# Nanobody mutants against ribonuclease VapC

The starting design was a nanobody (VHH) of 121 residues, modelled with all three CDR loops against ribonuclease VapC. Every structure and binding outcome described here is a computed prediction, with no affinity measurement behind it.

Target sequence: MFIDACVIVSIITGEETAPAYDSAMAVSDAAFTSPLAAFEAIIVLSRPDHLACSFKEAEALVVDWLAERHIELREPSLPFEVLSHAVAVAQRHGVGKRRLSSFDCFHYAHARAAGEPMLTLDRLLRETDMETLPA

Starting nanobody: EVQLLESGGGLVQPGGSLRLSCAASGFTFSEFNMSWVRQAPGKGPEWVSGIIPAGGFTYYADSVKGRFTISRDNSKNTLYLQMNSLRAEDTAVYYCAKNVFRGGVRKSDYRGQGTLVTVSS

Computed backbone of the complex, before any changes:
């Protein structure tokens, strides 16, 4: 299953959504994420309304958490397929006032290209055709 | 039901020290960010310090950085605040809070009665 950036932030900082994410991960055999999702989590963690830490401090927290949780940091093996999926979901859901971010388009595309569900409670991602966890 | 019970407040001279404790129950303590919030007489709530679930990262308001140390013991469901070099402006009721972060403190974000710290000569 592909781990969305919001999961990384939620569990590291102990948000209300963290128990739901932990339960879903406990029943999965394999979890992976992307460098882009990890970087998005690093950006969010460093913000003043989160940890207000340096990017290097946030990077250490994310990398240590990925290692502790045995989450693979995976590059896409088929970059043109990932690009194609990102374009398709952007066309369907990336336009308008309530639109998927550019990050979410690529998270969708990476999970889609891997043939894996996404772990996320992000409402906009759950409105796509992506299989999302928890159900 | 979430329950938070603060203790360890009292009267102390400027430059003195106190150690606050917060006993937590009604939730899985180790899964959540914990914070200290204070409210001085006639003022709004002020976020003081926070600690992530794992305990490996702590963060502080500028007004207390270097003087206060937050810690947690997840085996005892207890949050701590070591307050050193206390000043008159640290006089407040201190509350522990679940899932409160810097910049977003509201009165509904804490559930205990708090513990009074008075810094006076």
């Amino acid at each position: 299953m592909f781990i969305d950036a919001c999961v990384i932030v939620s569990i590291i900082t102990g948000e209300e959504t963290a128990p739901a994410y932990d339960s879903a991960m406990a029943v999965s055999d394999a979890a992976f994420t992307s460098p882009l999702a990890a970087f998005e989590a690093i950006i969010v963690l460093s913000r003043p309304d989160h940890l207000a830490c340096s990017f290097k401090e946030a990077e250490a927290l994310v990398v240590d958490w990925l290692a502790e949780r045995h989450i693979e940091l995976r590059e896409p093996s088929l970059p043109f397929e990932v690009l194609s999926h990102a374009v398709a979901v952007a066309q369907r859901h990336g336009v308008g006032k309530r639109r998927l971010s550019s990050f979410d388009c690529f998270h969708y595309a990476h999970a889609r290209a891997a043939g894996e569900p996404m772990l996320t409670l992000d409402r906009l991602l759950r409105e796509t055709d992506m299989e999302t966890l928890p159900a | 039901e979430v329950q938070l019970l603060e203790s360890g407040g009292g009267l102390v001279q400027p430059g003195g020290s106190l150690r606050l404790s917060c006993a937590a129950s009604g939730f899985t303590f180790s899964e959540f960010n914990m914070s200290w919030v204070r409210q001085a007489p006639g003022k709004g709530p002020e976020w003081v310090s926070g600690i992530i679930p794992a305990g490996g990262f702590t963060y502080y308001a500028d007004s207390v950085k270097g003087r206060f140390t937050i810690s947690r013991d997840n085996s005892k469901n207890t949050l701590y605040l070591q307050m050193n070099s206390l000043r008159a402006e640290d006089t407040a009721v201190y509350y522990c809070a679940k899932n409160v972060f810097r910049g977003g403190v509201r009165k509904s974000d804490y559930r205990g009665q708090g513990t009074l710290v008075t810094v006076s000569s």

Residues are numbered sequentially along each chain, not by an antibody scheme. In CDR1, Phe32 lay against the target's Glu16 and Pro19, and Glu31 sat near the similarly charged target Asp22. In CDR2, Ile52, Phe57 and Tyr59 gathered around target Leu51, while Pro53 rested on target Thr13 and Gly14. In CDR3, Lys98 formed a salt bridge and Asn99 a hydrogen bond with target Glu16, and Phe101 leaned on target Thr13. This design served as the first running best.

1. With glycine in place of both Asn99 and Phe101 in CDR3, predicted binding was weaker than for the starting design. Glycine has no side chain to supply the hydrogen bond to target Glu16 or the packing against target Thr13, and it also makes a loop more flexible. The mutant could not be placed reliably on the target, and the effects of the two mutations could not be separated.

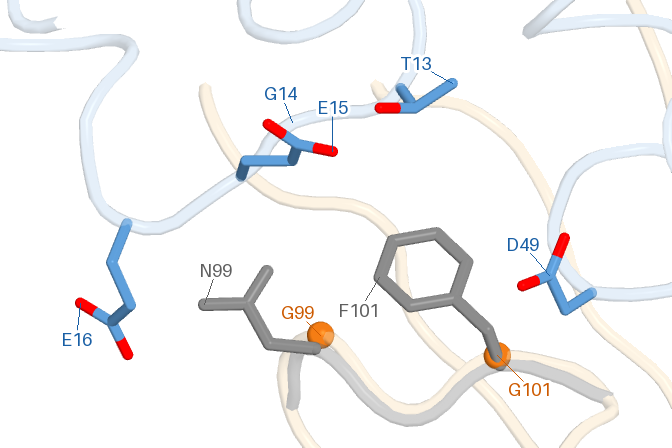
Glycine in place of Asn99 and Phe101, laid onto the earlier pose near target Thr13 to Glu16 and Asp49, with old side chains in gray, new residues in orange and target residues in blue. In every panel, a dashed line is a polar contact in that particular model; the discussion ignores those that don't recur across predictions.

2. Histidine in place of Phe101 made the nanobody less likely to bind, by the model. Phenylalanine had presented a nonpolar ring to target Thr13, whereas histidine offers a smaller, more polar one. The position may therefore prefer a hydrophobic surface, although no dependable pose emerged to show what the histidine did.

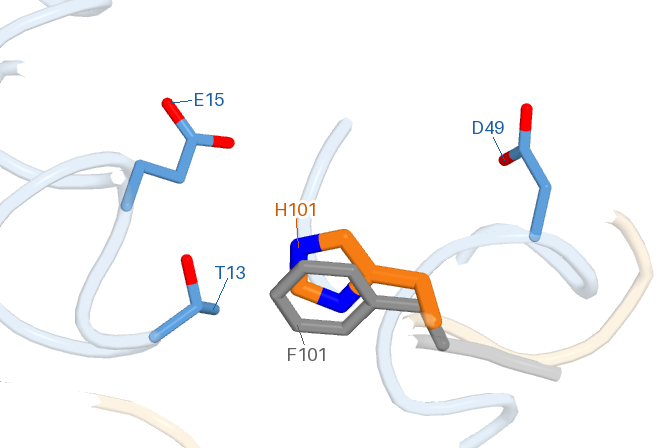
Histidine in place of Phe101, with target Thr13, Glu15 and Asp49.

3. A mutant with tyrosine in place of Phe32 and valine in place of Asn99 had weaker predicted binding. Tyrosine added a hydroxyl to the CDR1 ring that had lain on target Glu16 and Pro19, and valine removed the CDR3 amide that had bonded to the same glutamate. Either could have disturbed the fit, but the new contacts were uncertain.

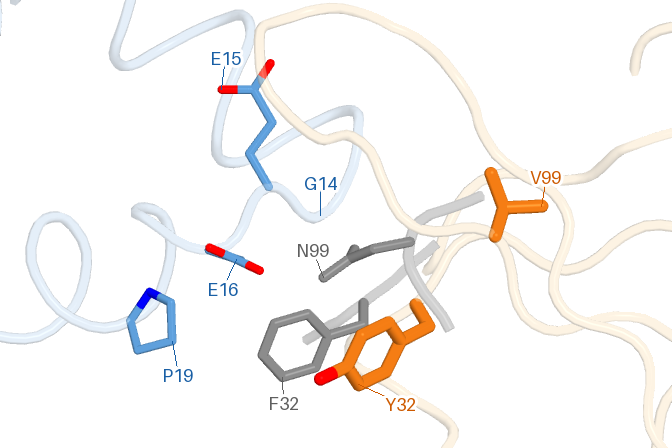
Tyrosine in place of Phe32 and valine in place of Asn99, with target Gly14, Glu15, Glu16 and Pro19.

4. Isoleucine in place of Phe57 in CDR2 weakened predicted binding. The phenylalanine had spanned a hydrophobic patch formed by the target's loop residues Leu51 and Cys53 and its helical Leu61. The mutant had no well-defined position on the target. Since isoleucine is also nonpolar, the reach and flat face of the ring probably mattered.

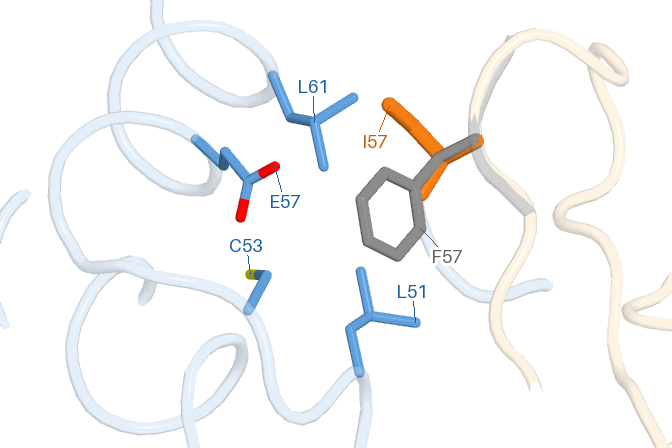
Isoleucine in place of Phe57, laid onto the earlier pose beside target Leu51, Cys53, Glu57 and Leu61.

5. Glutamate in place of Asn33 in CDR1 left predicted binding about the same. Both residues only grazed target Thr13 and Gly14. Elsewhere, the binder's Ile52, Pro53 and Phe101 gained packing against target Leu61, Ile12 and Glu15, respectively. These additions brought no clear benefit, and the starting design remained the running best.

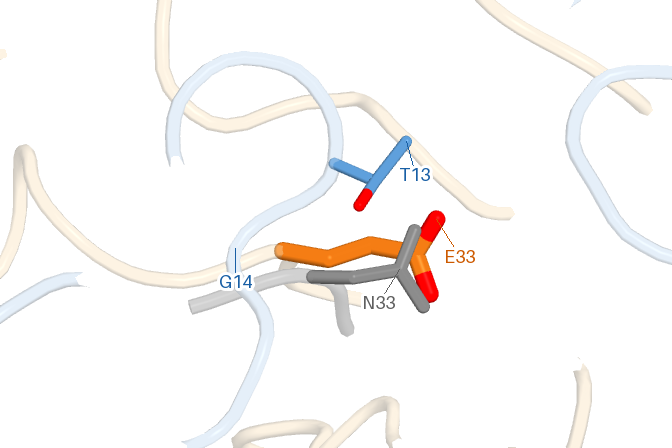
Glutamate in place of Asn33, with target Thr13 and Gly14.

6. When asparagine in place of Glu31 was combined with isoleucine in place of Phe57, predicted binding was weaker. Asparagine removed a negative charge near target Asp22, which should ease repulsion, but the ring covering target Leu51, Cys53 and Leu61 was lost as in mutant 4. No reliable pose was found. Any benefit at position 31 was apparently too small to offset that loss.

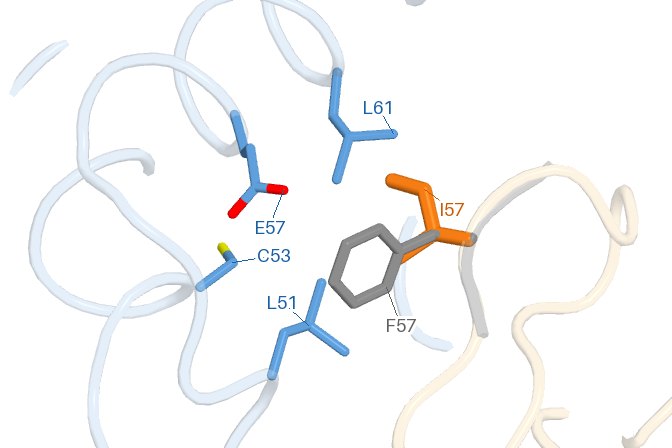
Isoleucine in place of Phe57 in the double mutant, laid onto the earlier pose near target Leu51, Cys53, Glu57 and Leu61.

7. With threonine in place of Glu31 and alanine in place of Asn99, predicted binding was stronger. The neutral threonine brushed target Gly14, Ala18 and Pro19 and ended the pairing of like charges with target Asp22. Alanine packed against target Glu16, to which asparagine had hydrogen bonded. The binder's Asn33 also gained a backbone-to-backbone hydrogen bond with target Gly14, and Phe101 reached target Glu15. Reduced repulsion and a closer fit were both plausible causes, but neither mutation was tested alone. Both were carried forward in the new running best.

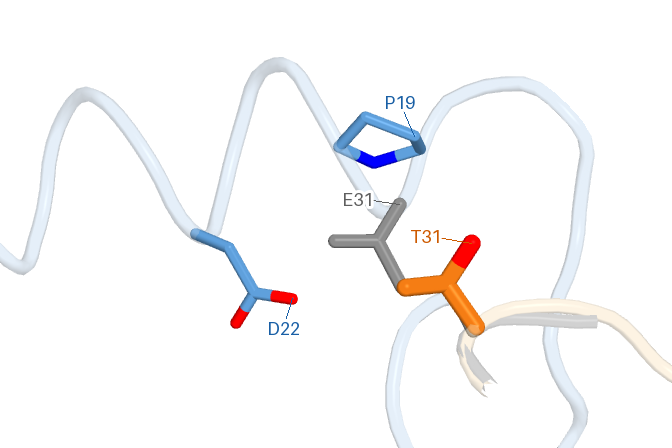
Threonine in place of Glu31, with target Pro19 and Asp22.

8. Tyrosine in place of Phe32 gave a mutant less likely to bind, by the model, than the new running best. Phenylalanine had contacted target Glu15, Glu16 and Pro19, and tyrosine kept only the latter two. The binder's Ala99 also lost its packing on target Glu16, although Arg102 gained contact with target Ala52. The added hydroxyl may have shifted how the ring sat against this loop.

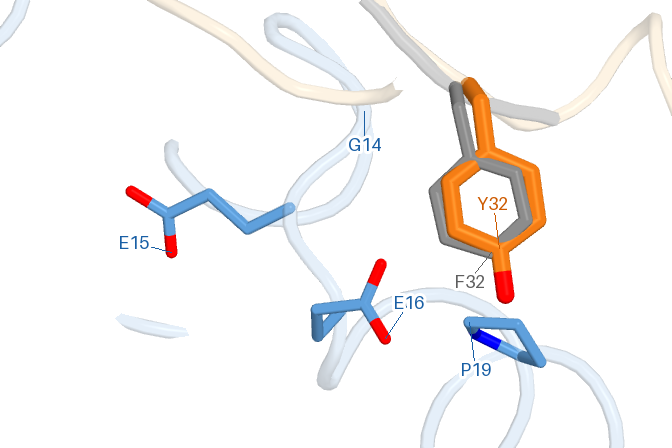
Tyrosine in place of Phe32, with target Gly14, Glu15, Glu16 and Pro19.

9. Glycine in place of Asn33 led to weaker predicted binding. The main chain at this position, previously bonded to that of target Gly14, now bonded to target Thr13 as well, and Phe101 gained contact with target His50. However, the binder's Ala99 no longer rested on target Glu16, and its Asp109 came close to that like charge. The cost may thus have arisen around the glutamate, away from the mutation itself.

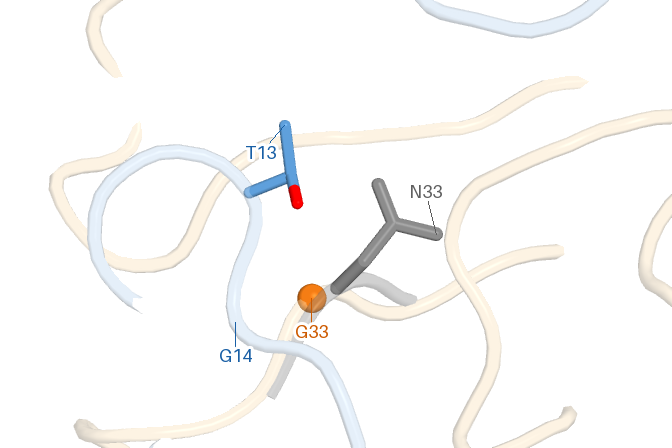
Glycine in place of Asn33, with target Thr13 and Gly14.

10. With leucine in place of Asn33, the nanobody was less likely to bind, by the model. Leucine also made backbone hydrogen bonds with target Thr13 and Gly14. Target His50 gained a hydrogen bond to its backbone from the binder's Tyr59 and packing from Phe101, but Ala99 again lost its contact with target Glu16. Two very different replacements had the same side effect, suggesting that residue 33 influenced how CDR3 was seated.

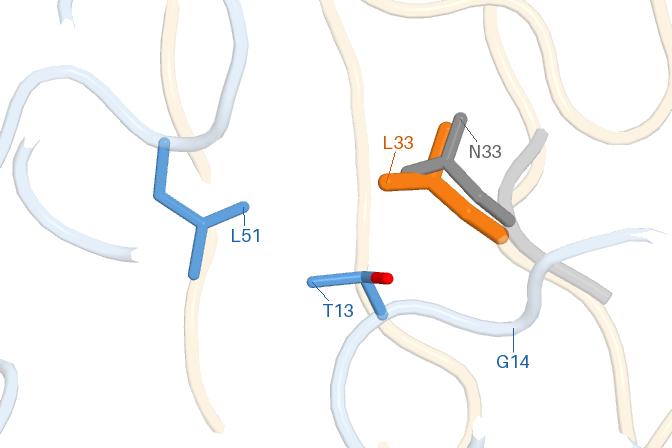
Leucine in place of Asn33, with target Thr13, Gly14 and Leu51.

11. Histidine in place of Asn33, together with serine in place of Arg102, made predicted binding far weaker. Asn33 had bonded through its backbone to target Gly14, while Arg102 in CDR3 had only skimmed target Pro48, Asp49, His50 and Ala52. A ring might be hard to accommodate where the two backbones meet, but without a trustworthy pose or the single mutants, the loss could not be assigned to either mutation.

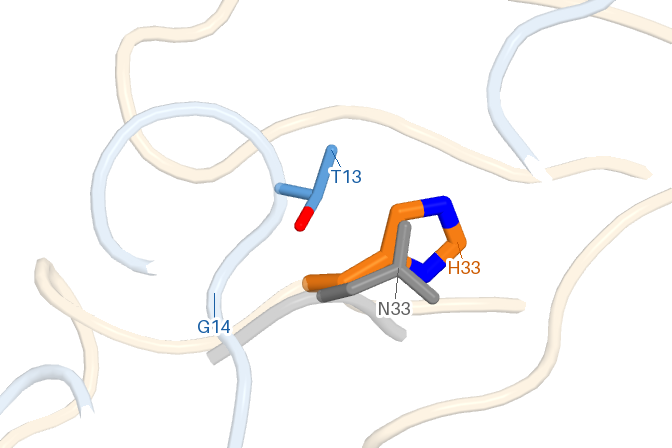
Histidine in place of Asn33, with target Thr13 and Gly14.

12. Valine in place of Pro53 in CDR2 left the nanobody far less likely to bind, by the model. Proline had fitted against target Thr13 and Gly14, where a helix gives way to a loop. Valine is similar in size, but it is branched and lacks the ring that restrains the backbone. The mutant's placement was uncertain, so a loss of loop shape or close fit was only a likely explanation.

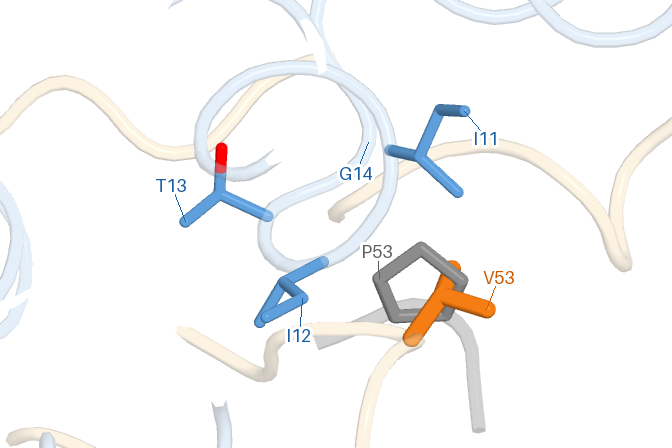
Valine in place of Pro53, laid onto the earlier pose beside target Ile11, Ile12, Thr13 and Gly14.

13. For valine in place of Tyr59 in CDR2, predicted binding was weaker. Valine still touched target Leu51, as tyrosine had, but the binder's Ile52 lost its contact with that leucine. New hydrogen bonds from Asn33 to the backbone of target Thr13 and Gly14 did not compensate. The large aromatic side chain may have helped hold the hydrophobic cluster together.

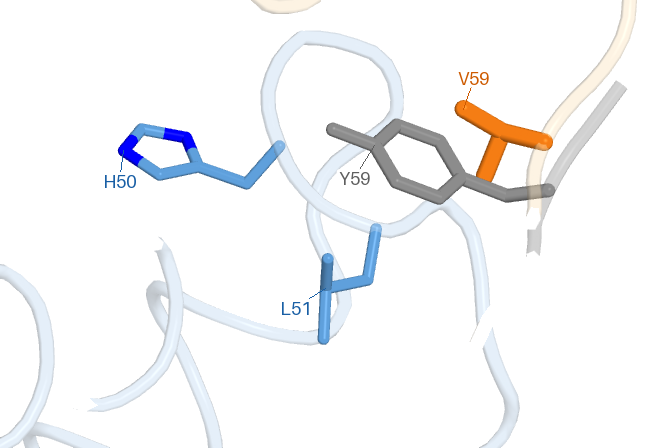
Valine in place of Tyr59, with target His50 and Leu51.

14. Glutamate in place of Asn33, now alongside Thr31 and Ala99, gave far weaker predicted binding. No convincing pose was obtained, although the same mutation had been neutral in mutant 5. In the starting design, residue 33 had scarcely met the target, whereas in the running best it bonded to the backbone of target Gly14. That closer engagement may have left less tolerance for a negative side chain near target Glu15 and Glu16. A mutation's effect can depend on the sequence around it.

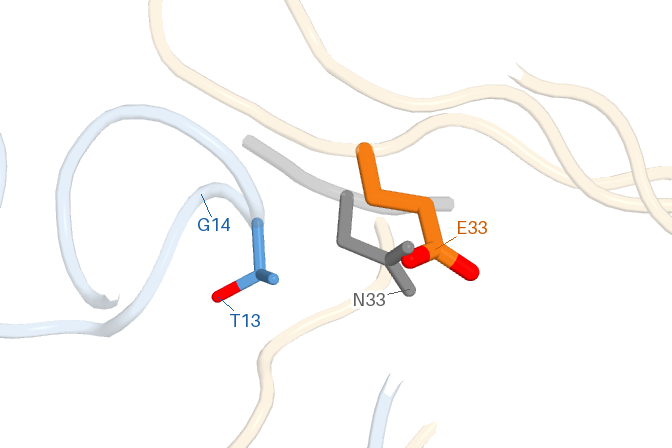
Glutamate in place of Asn33, shown beside target Thr13 and Gly14.

15. Asparagine in place of Arg102 made the nanobody more likely to bind, by the model. Arginine had made only glancing contact with target Pro48, Asp49, His50 and Ala52, forming no salt bridge despite the nearby acid. Asparagine made a hydrogen bond to the backbone of target Pro48. A short polar residue with a definite partner seemed to suit this loop better than a long, flexible one, and the mutant became the running best.

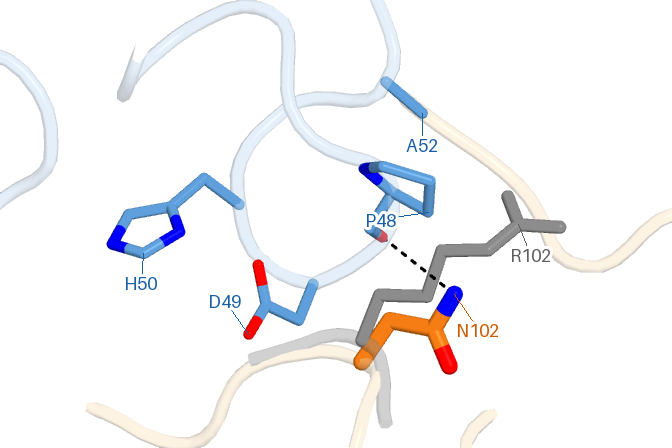
Asparagine in place of Arg102, with target Pro48, Asp49, His50 and Ala52.

16. Tyrosine in place of Phe32, this time in the presence of Asn102, weakened predicted binding. The ring kept its contacts with target Glu15, Glu16 and Pro19, and Phe57 gained one with target Leu61. However, the binder lost the packing of Thr31 on target Pro19, a backbone hydrogen bond between Asn33 and target Thr13, and the bond from Asn102 to target Pro48. As in mutant 8, the hydroxyl appeared to be accommodated at the expense of other contacts.

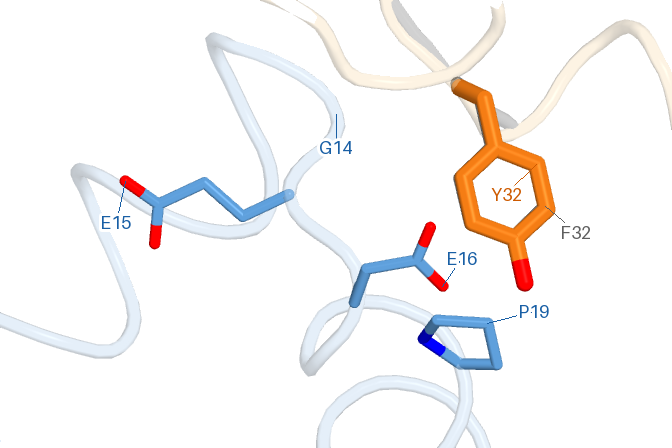
Tyrosine in place of Phe32, shown beside target Gly14, Glu15, Glu16 and Pro19.

17. A mutant with glutamate in place of Thr31 and isoleucine in place of Phe57 was far less likely to bind, by the model. In the running best, threonine had rested on target Pro19, and phenylalanine on target Leu51 and Cys53. The mutant's contacts could not be established. Renewed repulsion from target Asp22 may have compounded the loss of the ring, though the share of each was unknown.

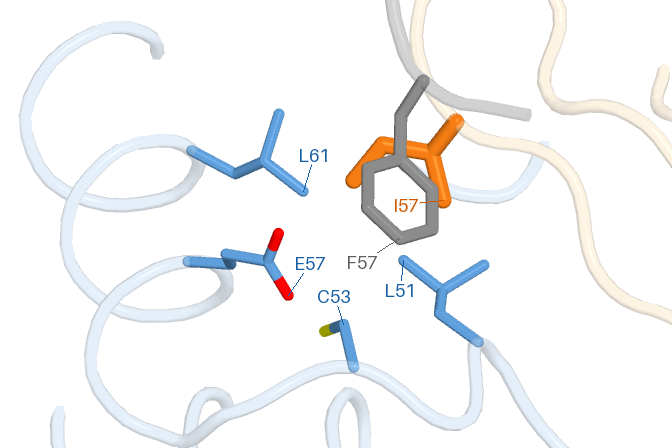
Isoleucine in place of Phe57, with target Leu51, Cys53, Glu57 and Leu61.

18. Arginine in place of Gly55 in CDR2 strengthened predicted binding. Glycine had made no consistent contact, whereas arginine lay against the target's helical Leu61 and Asp64 and formed a salt bridge with the aspartate. Its hydrocarbon stem and positive tip appeared well matched to this pair. The binder's Ala54 gained packing and a backbone-to-backbone hydrogen bond with target Ile12, and Ile52 met target Thr13, although Thr31 lost its packing on target Pro19. The mutation was carried forward.

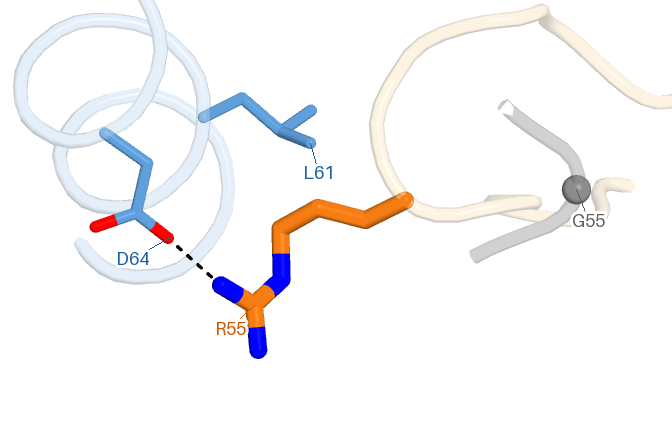
Arginine in place of Gly55, with the old binder laid onto the new pose near target Leu61 and Asp64.

Mutant 18 was the best design overall, differing from the start by Thr31, Arg55, Ala99 and Asn102. Its predicted binding was far stronger than that of the starting design, and its interface was modelled with moderate confidence.

Final nanobody: EVQLLESGGGLVQPGGSLRLSCAASGFTFSTFNMSWVRQAPGKGPEWVSGIIPARGFTYYADSVKGRFTISRDNSKNTLYLQMNSLRAEDTAVYYCAKAVFNGGVRKSDYRGQGTLVTVSS

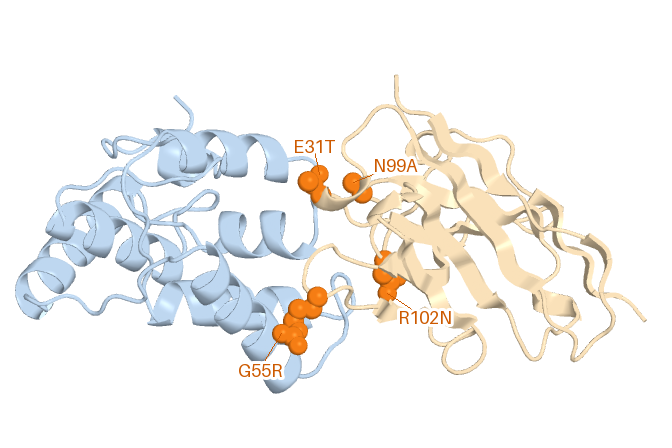
The whole final complex, with the target in pale blue, the binder in pale orange and the side chains that differ from the start as orange spheres.

Against VapC, the predictions favored a binder that covered the hydrophobic patch around target Leu51, Cys53 and Leu61 with Ile52 and aromatic rings at positions 57 and 59. Along the target's stretch from Ile12 to Pro19, they favored phenylalanine at binder positions 32 and 101, proline at 53 and asparagine at 33, with backbone hydrogen bonds from residues 33 and 54. Target Glu16 and Asp64 were met by the positive charges of Lys98, which was never varied, and Arg55. A short amide suited binder position 102, while a neutral threonine at 31 and a small alanine at 99 were favored as a pair.

The predictions argued against branched aliphatic replacements at binder positions 53, 57 and 59, and against more polar rings at 32 and 101. No replacement of Asn33 helped, and they suggested caution with negative charge at 31 or 33, close to the target's own acidic residues.